# Shaping a minibinder against RsfS

The target, ribosomal silencing factor RsfS from Planctomycetota, poses a mixed chemical problem. Its site sets aromatic and aliphatic side chains among charged groups and polar loops, so a binder must cover greasy surface without stranding groups that need water or a hydrogen bond. All structures and outcomes here come from computed models of the complex, and none is measured.

Target sequence: MTQGRSTDRPFTWNHMMSRSRSNADPSEILAFATDAAKVLRDDKCDEVTLLDVRGLSQVSDFVLIASGTSERQMKTAAQSVEDLGKERGTPHYKSTRDTGTTWIVVDFVETVVHLFEPDHRLYYDLESLWSEGRKVNWD

Starting binder, 68 residues: MIYTETYTGERGDITAMILLIFDEESKTVNIYLYRYDKKTGKLVAKKYHVSYEDYEIILDILKEIAER

In silico complex, binder last:
Amino acid sequence: MTQGRSTDRPFTWNHMMSRSRSNADPSEILAFATDAAKVLRDDKCDEVTLLDVRGLSQVSDFVLIASGTSERQMKTAAQSVEDLGKERGTPHYKSTRDTGTTWIVVDFVETVVHLFEPDHRLYYDLESLWSEGRKVNWD
Amino acid sequence: MIYTETYTGERGDITAMILLIFDEESKTVNIYLYRYDKKTGKLVAKKYHVSYEDYEIILDILKEIAER
Repeated sequence: MTQGRSTDRPFTWNHMMSRSRSNADPSEILAFATDAAKVLRDDKCDEVTLLDVRGLSQVSDFVLIASGTSERQMKTAAQSVEDLGKERGTPHYKSTRDTGTTWIVVDFVETVVHLFEPDHRLYYDLESLWSEGRKVNWD
Repeated sequence: MIYTETYTGERGDITAMILLIFDEESKTVNIYLYRYDKKTGKLVAKKYHVSYEDYEIILDILKEIAER
């Protein structure tokens, strides 16, 4: 039996959901992003970097990137920023669910949070793709 | 079983391609991003390895980056 090419697809490409911005003021969006960075630091993430991508991205304002120490710690940090979103009335739109992945994404639309195992952060080098983004002082 | 999808785009001197290679056995996707600047001759090539559950989120991010 040949394991050849197949037209079977795991799922459709039709994105029925609309990703839309919140009603938050720009200052509230910045405040959320900076507070999310502080949450990641408090949860012991390393190299917490907040990038201002307004004018570079058509949808997002900020990209927040941090390194975790384990999948468990990264899942805890992801939950913490999700909880912050609920408290601020800006719940996340989507998050990754892959067990065993070394890359967690929590998408708040205006702010997108990336948590990486350190080796995968270096390998994927997502920061170079946002190299024109301005680093934000969030401390 | 292996299944592929390709997205391409052009804007000015930039051409981009995103190639998805789906592996049904492992339930994972390899995502290749290629972006070529004709003016400078610079090629950016990145590879991402993600699950079937998560690949759409990652693809949306990469499409946004490629469209810059």

Initially, the binder engages the target mainly through its helix and fourth strand. Each design alters the parent sequence, meaning the best one so far.

## 1. D54L, Y55A and D60F

Problem: Do D54L, Y55A and D60F compromise recognition of the target?

Solution: No, predicted recognition improves, and all three helix changes are carried forward. Binder Asp54 hydrogen-bonds to the target backbone but lies near the like charge of target Asp98. Leu54 instead rests against target Thr96, Trp103 and Val105, plausibly trading repulsion for hydrophobic contact. Binder Phe60 reaches target Met16 and Arg19, where aspartate has no steady partner, while position 55 stays unengaged. The pose also shifts, making credit hard to assign.

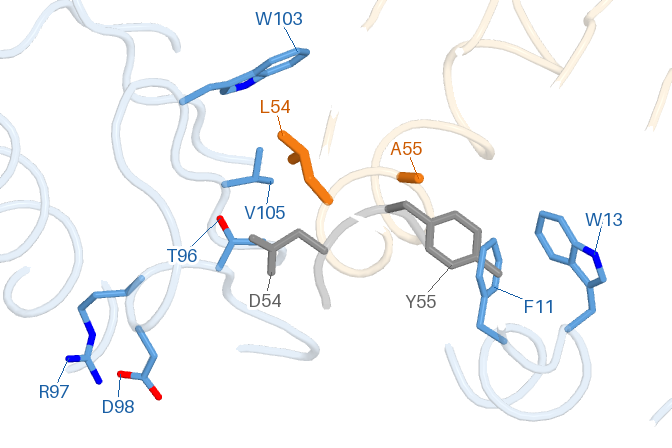
D54L and Y55A are shown near target Trp13, Thr96, Asp98, Trp103 and Val105, with old side chains gray, new ones orange and target residues blue. Dashes in these pictures mark polar contacts in a single prediction; some don't hold up in repeat predictions, and the text doesn't count them.

## 2. I65V

Problem: Is binding enhanced by I65V?

Solution: Yes, predicted binding is enhanced, and the change is kept. Both isoleucine and valine at this helix position touch target Leu129, while binder Glu56 loses contact with target Met16. The smaller side chain may fit more easily, but the contacts do not explain the gain.

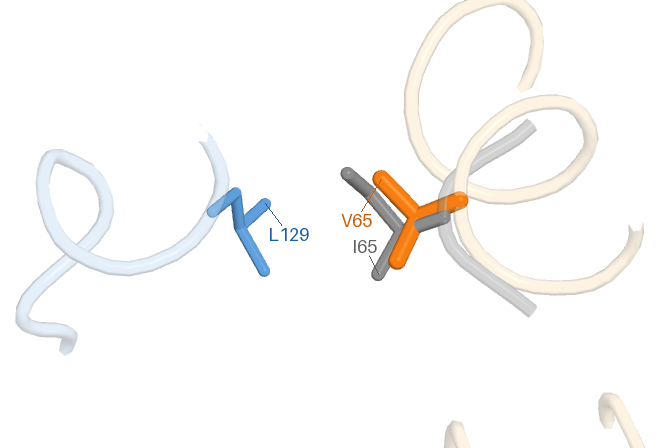
I65V is shown beside target Leu129.

## 3. E56D and E67Y

Problem: Is the effect of E56D with E67Y on affinity enhancing, neutral or detrimental?

Solution: Strongly detrimental, as modelled, so the parent sequence stays. In the binder helix, Glu56 forms a salt bridge with target Lys94, whereas the shorter Asp56 engages target Trp13, Asn14 and His15. Binder Tyr67 loses glutamate's contact with target Met1, and binder Arg68 loses its hydrogen bond to the backbone of target Leu129. The broken salt bridge is a plausible cost, though neither change is tested alone.

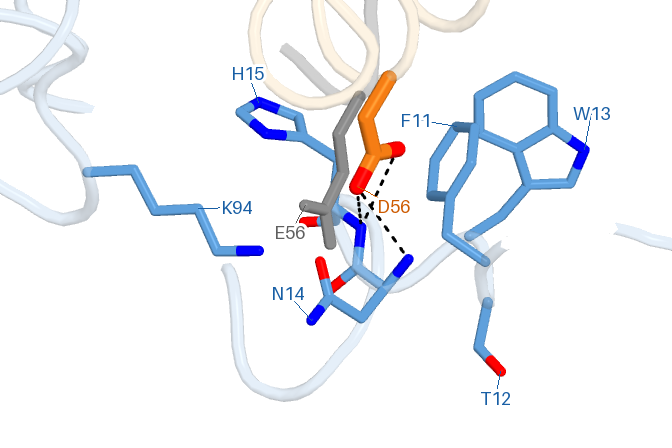
E56D is shown with target Trp13, Asn14, His15 and Lys94.

## 4. Y7F

Problem: Would Y7F make the binder better?

Solution: Probably not; the prediction looks unchanged, and tyrosine stays. On the binder's first strand, Tyr7 grazes target Trp13 and the target's first few residues. Phe7 sits more firmly against that tryptophan, but binder Tyr52 loses contact with target Phe11, so the effects may cancel.

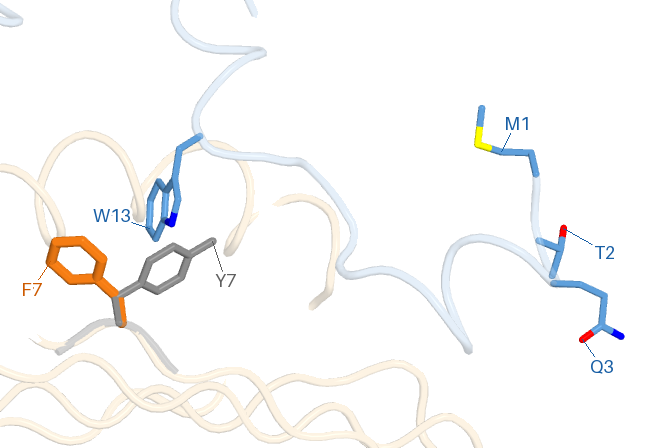
Y7F is shown with target Met1, Thr2, Gln3 and Trp13.

## 5. Y52N and E67F

Problem: How does the design with Y52N and E67F bind compared with the parent sequence?

Solution: It is predicted to bind more weakly and is dropped. In the binder helix, Tyr52 lies against target Pro10 and Phe11. Asn52 gives up the proline and hydrogen-bonds to target Trp13, while binder Phe67 loses the contact with target Met1. Either loss might outweigh the new polar contacts.

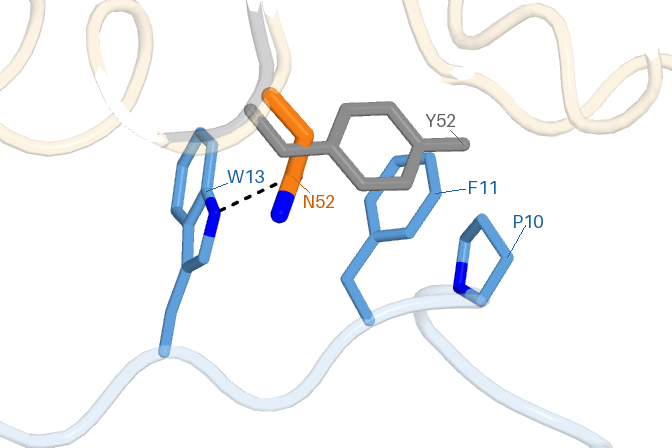
Y52N is shown with target Pro10, Phe11 and Trp13.

## 6. T4V and E67Q

Problem: Before T4V and E67Q go on the order sheet, do they hurt binding?

Solution: No, they are predicted to be essentially neutral, and the parent sequence stands. On the first strand, binder Val4 loses threonine's backbone hydrogen bond to target Ser6, while binder Glu5 gains a hydrogen bond to target Gln3. Binder Gln67 still touches target Met1, suggesting that this contact needs no charge.

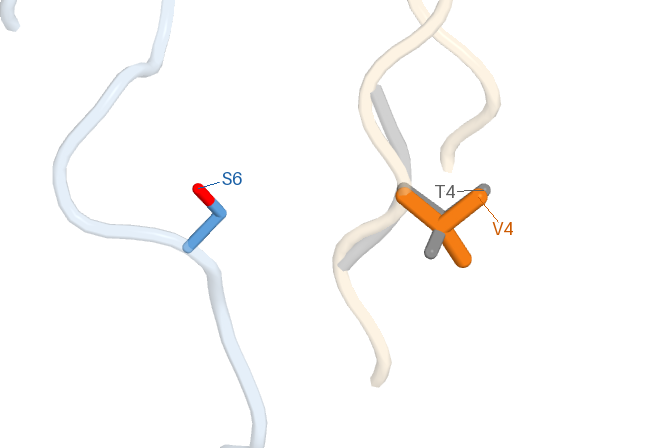
T4V is shown beside target Ser6.

## 7. E64D

Problem: Does E64D compromise recognition of the target?

Solution: No, modelled recognition improves, and Asp64 joins the parent sequence. Either acid at this helix position hydrogen-bonds to target Ser57 and the backbone of target Gln58, and touches target Val59. The shorter side chain may hold the same loop with less flexibility to give up. A salt bridge also appears between binder Lys42 and target Glu132 and may contribute.

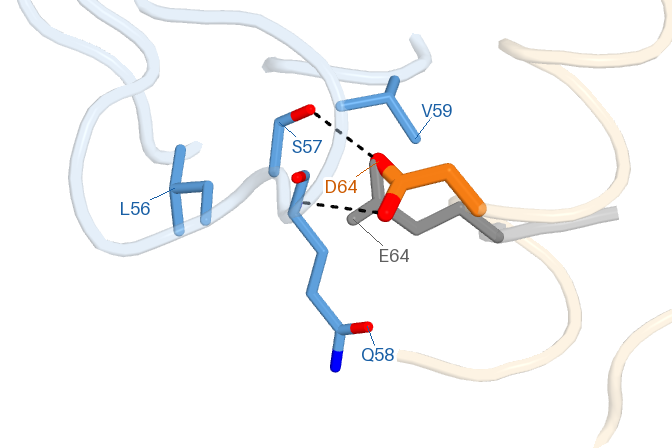
E64D is shown against target Leu56, Ser57, Gln58 and Val59.

## 8. A45D

Problem: Is binding enhanced by A45D?

Solution: No, predicted binding is greatly diminished, and alanine stays. Binder Ala45, on the fourth strand, has no lasting contact with the target, yet the aspartate design yields no reliable pose. A charge here may disturb the binder's fold or its neighboring contacts, but that is conjecture.

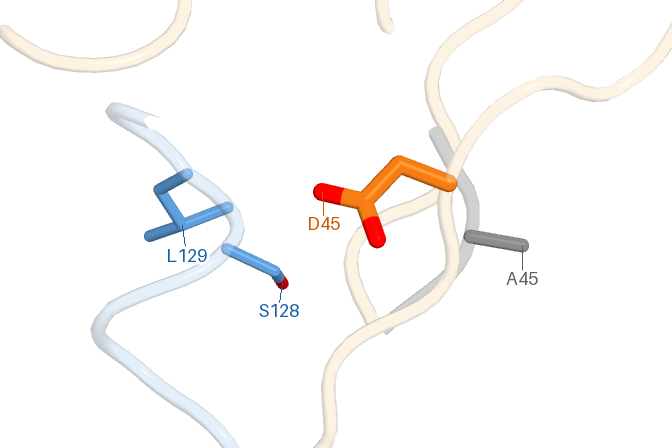
A45D is laid onto the parent sequence's pose, near target Ser128 and Leu129.

## 9. R68Q

Problem: Is the effect of R68Q on affinity enhancing, neutral or detrimental?

Solution: Neutral, by prediction, so arginine remains. At the binder's end, Arg68 hydrogen-bonds to the backbone of target Leu129, while Gln68 leans on target Leu56 instead. New contacts between the binder's first strand and the target's N-terminal segment may offset the lost bond.

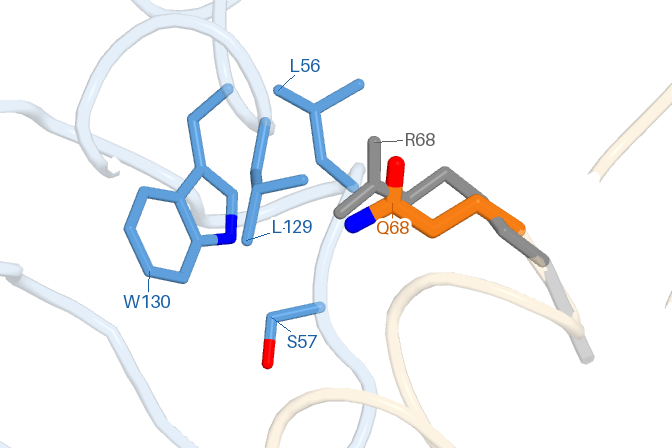
R68Q is shown with target Leu56, Ser57, Leu129 and Trp130.

## 10. Y3R, E53Q and D64E

Problem: Would Y3R, E53Q and D64E make the binder better?

Solution: Probably not; the prediction looks far worse, and none is kept. No trustworthy pose emerges, so only the old contacts offer clues. Binder Tyr3, on the first strand, brushes target Asp8 and Arg9, and the latter might repel an arginine. Binder Glu53, in the helix, touches target Thr96 and hydrogen-bonds to target Thr99, a bond that an amide could weaken. D64E undoes an earlier gain. The blame cannot be divided.

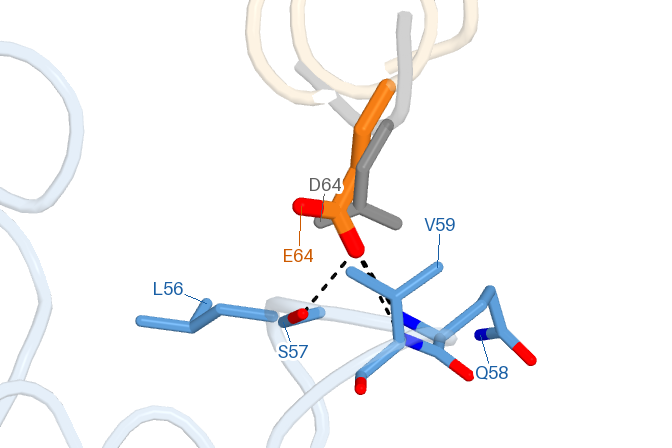
D64E is shown with target Leu56, Ser57, Gln58 and Val59.

## 11. F60D

Problem: How does the F60D design bind compared with the parent sequence?

Solution: It is expected to bind about equally, and Phe60 stays. Restoring aspartate removes contacts with target Met16 and Arg19, and the bridge from binder Lys42 to target Glu132 disappears too. These contacts seem dispensable, which hints that the first design's gain owes more to D54L or Y55A.

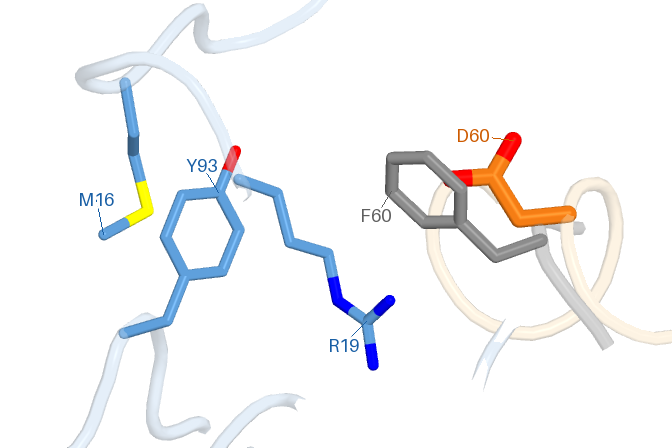
F60D is shown with target Met16, Arg19 and Tyr93.

## 12. K46R

Problem: Before K46R is ordered, does it hurt binding?

Solution: No, the computed effect is essentially neutral, and lysine is retained. Both residues at this fourth-strand position form a salt bridge with target Asp125 and a hydrogen bond with target Ser128. Arginine loses contact with target Leu129, but preserving the polar pairings appears sufficient.

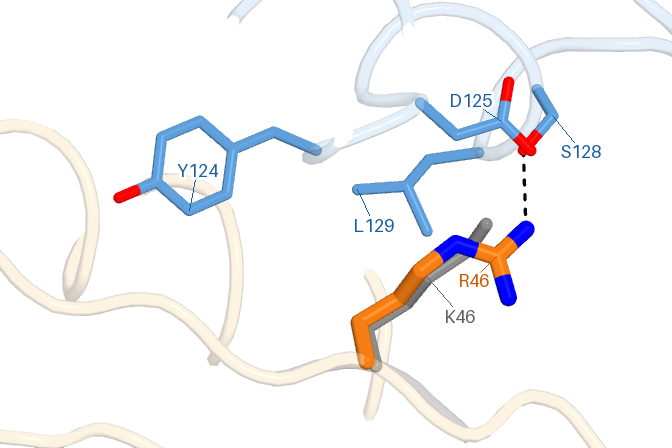
K46R is shown with target Tyr124, Asp125, Ser128 and Leu129.

## 13. A55Y, I57S and D64E

Problem: Do A55Y, I57S and D64E compromise recognition of the target?

Solution: Yes, predicted recognition is severely compromised, and the parent sequence stands. The design has no dependable pose. In the parent, binder Ile57 sits against target Lys94 and Val105, a surface that small, polar serine would cover poorly. The other changes restore starting residues at binder position 55, which skims target Phe11, and position 64, beside target Ser57. I57S is therefore a reasonable suspect, although it is not isolated.

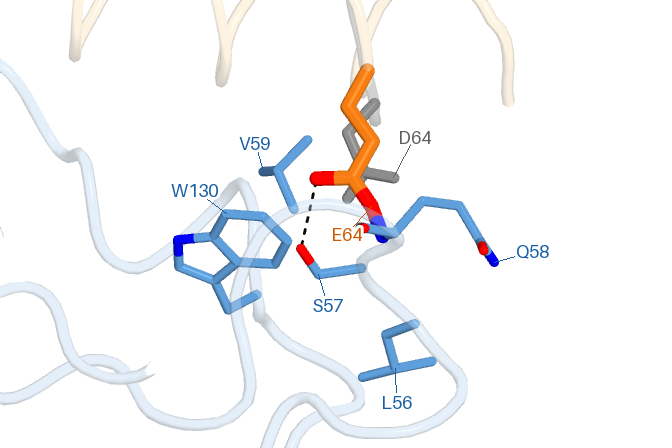
D64E is shown with target Ser57, Gln58, Val59 and Trp130.

## 14. L19N and F22Y

Problem: Is binding enhanced by L19N with F22Y?

Solution: Yes, modelled binding is enhanced, and both second-strand changes are carried forward. Binder Phe22 touches target Pro10 and Phe11. Tyr22 keeps both, adds target Arg9 and Trp13, and hydrogen-bonds to that arginine. Binder Glu56 also gains contacts with target Trp13 and Asn14. Binder position 19 has no steady partner before or after, so tyrosine's combination of ring and hydroxyl is the likelier, though unproven, cause.

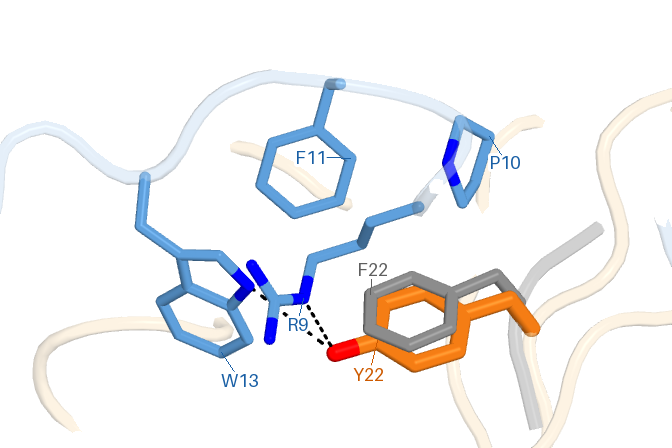
F22Y is shown with target Arg9, Pro10, Phe11 and Trp13.

## 15. I21T

Problem: Is the effect of I21T on affinity enhancing, neutral or detrimental?

Solution: Neutral, as computed, and isoleucine stays. Neither residue at this second-strand position steadily touches the target. Threonine is also beta-branched, so it probably suits the strand.

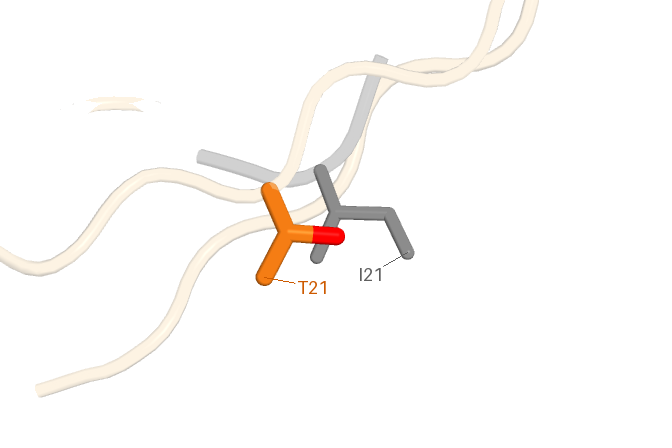
I21T is shown with no target residue close enough to draw.

## 16. L20G, Y48N and E53Q

Problem: Would L20G, Y48N and E53Q make the binder better?

Solution: Probably not; the prediction is far worse, and the design is discarded. In the parent sequence, second-strand Leu20 meets target Trp13, fourth-strand Tyr48 nestles against target Trp103, Tyr124 and Leu126, and helix residue Glu53 touches target Thr96. The new design cannot be placed with confidence. Glycine and asparagine remove much nonpolar surface, and glycine may loosen the sheet, but E53Q could also contribute.

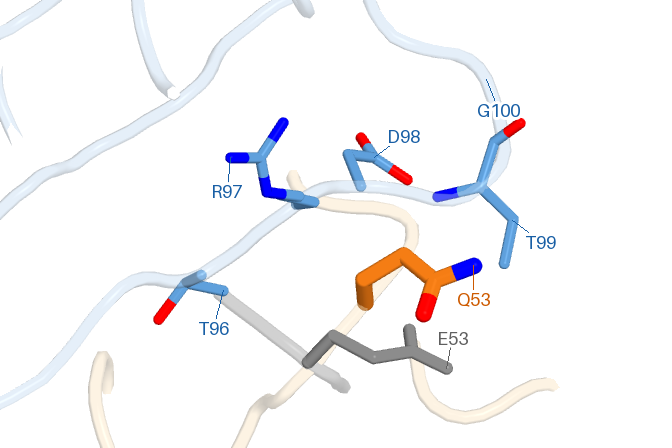
E53Q is laid onto the parent sequence's pose, near target Thr96, Arg97, Asp98 and Thr99.

## 17. S26E

Problem: How does the S26E design bind compared with the parent sequence?

Solution: It is predicted to bind much as the parent does, so serine remains. This binder loop position makes no persistent target contact with either side chain, and the added charge probably faces water.

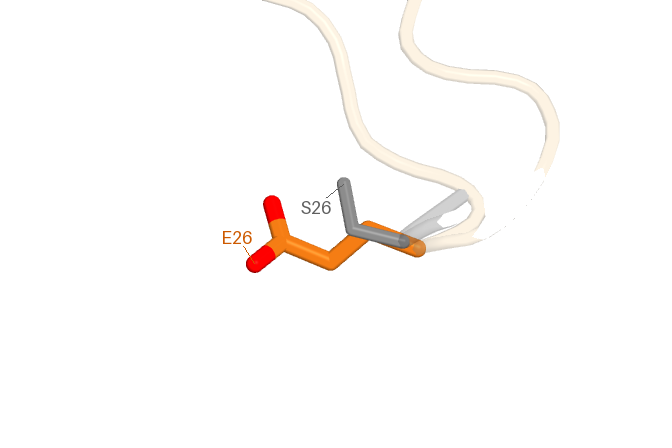
S26E is shown with no target residue within drawing range.

## 18. V44I

Problem: Before V44I goes on the order sheet, does it hurt binding?

Solution: No, it is expected to be essentially neutral, and valine stays. Both side chains at this fourth-strand position only graze target Leu129, so the extra carbon apparently adds little useful contact.

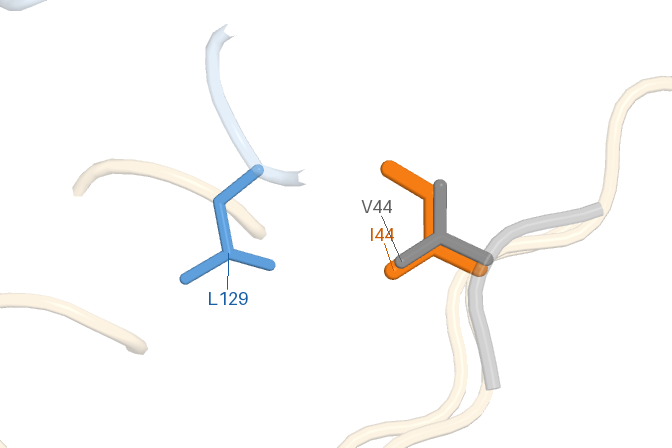
V44I is shown beside target Leu129.

## What this target wants

The best overall is design 14, which carries L19N, F22Y, D54L, Y55A, D60F, E64D and I65V. It is predicted to be far better than the starting binder, and its interface is modelled with confidence.

Final sequence: MIYTETYTGERGDITAMINLIYDEESKTVNIYLYRYDKKTGKLVAKKYHVSYELAEIILFILKDVAER

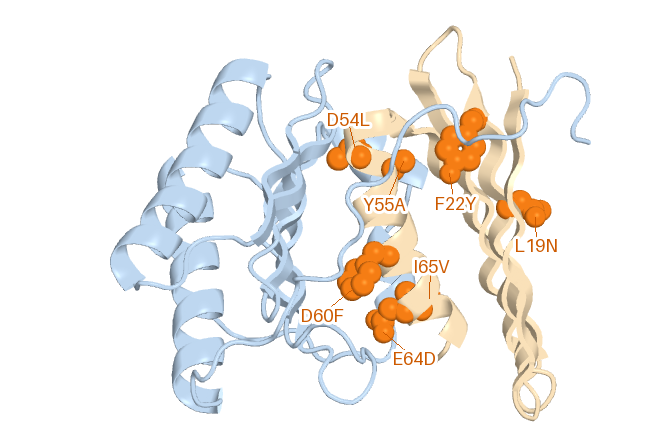
The whole final complex is shown with the target pale blue, the binder pale orange and side chains that differ from the start as orange spheres.

The predictions favor a nonpolar center, with binder Tyr48, Val50, Leu54, Ile57 and Ile58 covering the patch around target Trp103 and Val105. Nearby, binder Ile61 meets target Trp130, and valine is preferred to isoleucine at binder position 65, against target Leu129. Binder Leu20, Tyr22 and Tyr52 offer aliphatic and aromatic surface to the target loop from Arg9 to Trp13.

Around that center, the models favor matched polar groups: a short acid at binder position 64 for the target's Ser57 loop, glutamate at binder position 56 to reach target Lys94, and lysine or arginine at binder position 46 for target Asp125. Binder positions 7, 21, 26, 44, 60 and 68 tolerate the single changes tried.

The predictions argue against aspartate at binder position 45. Less certainly, because the evidence comes from combined changes, they also discourage shrinking binder residues 20, 48, 52, 56 or 57, and placing arginine at 3, glutamine at 53, an aromatic ring at 67, or an acid at 54 beside target Asp98.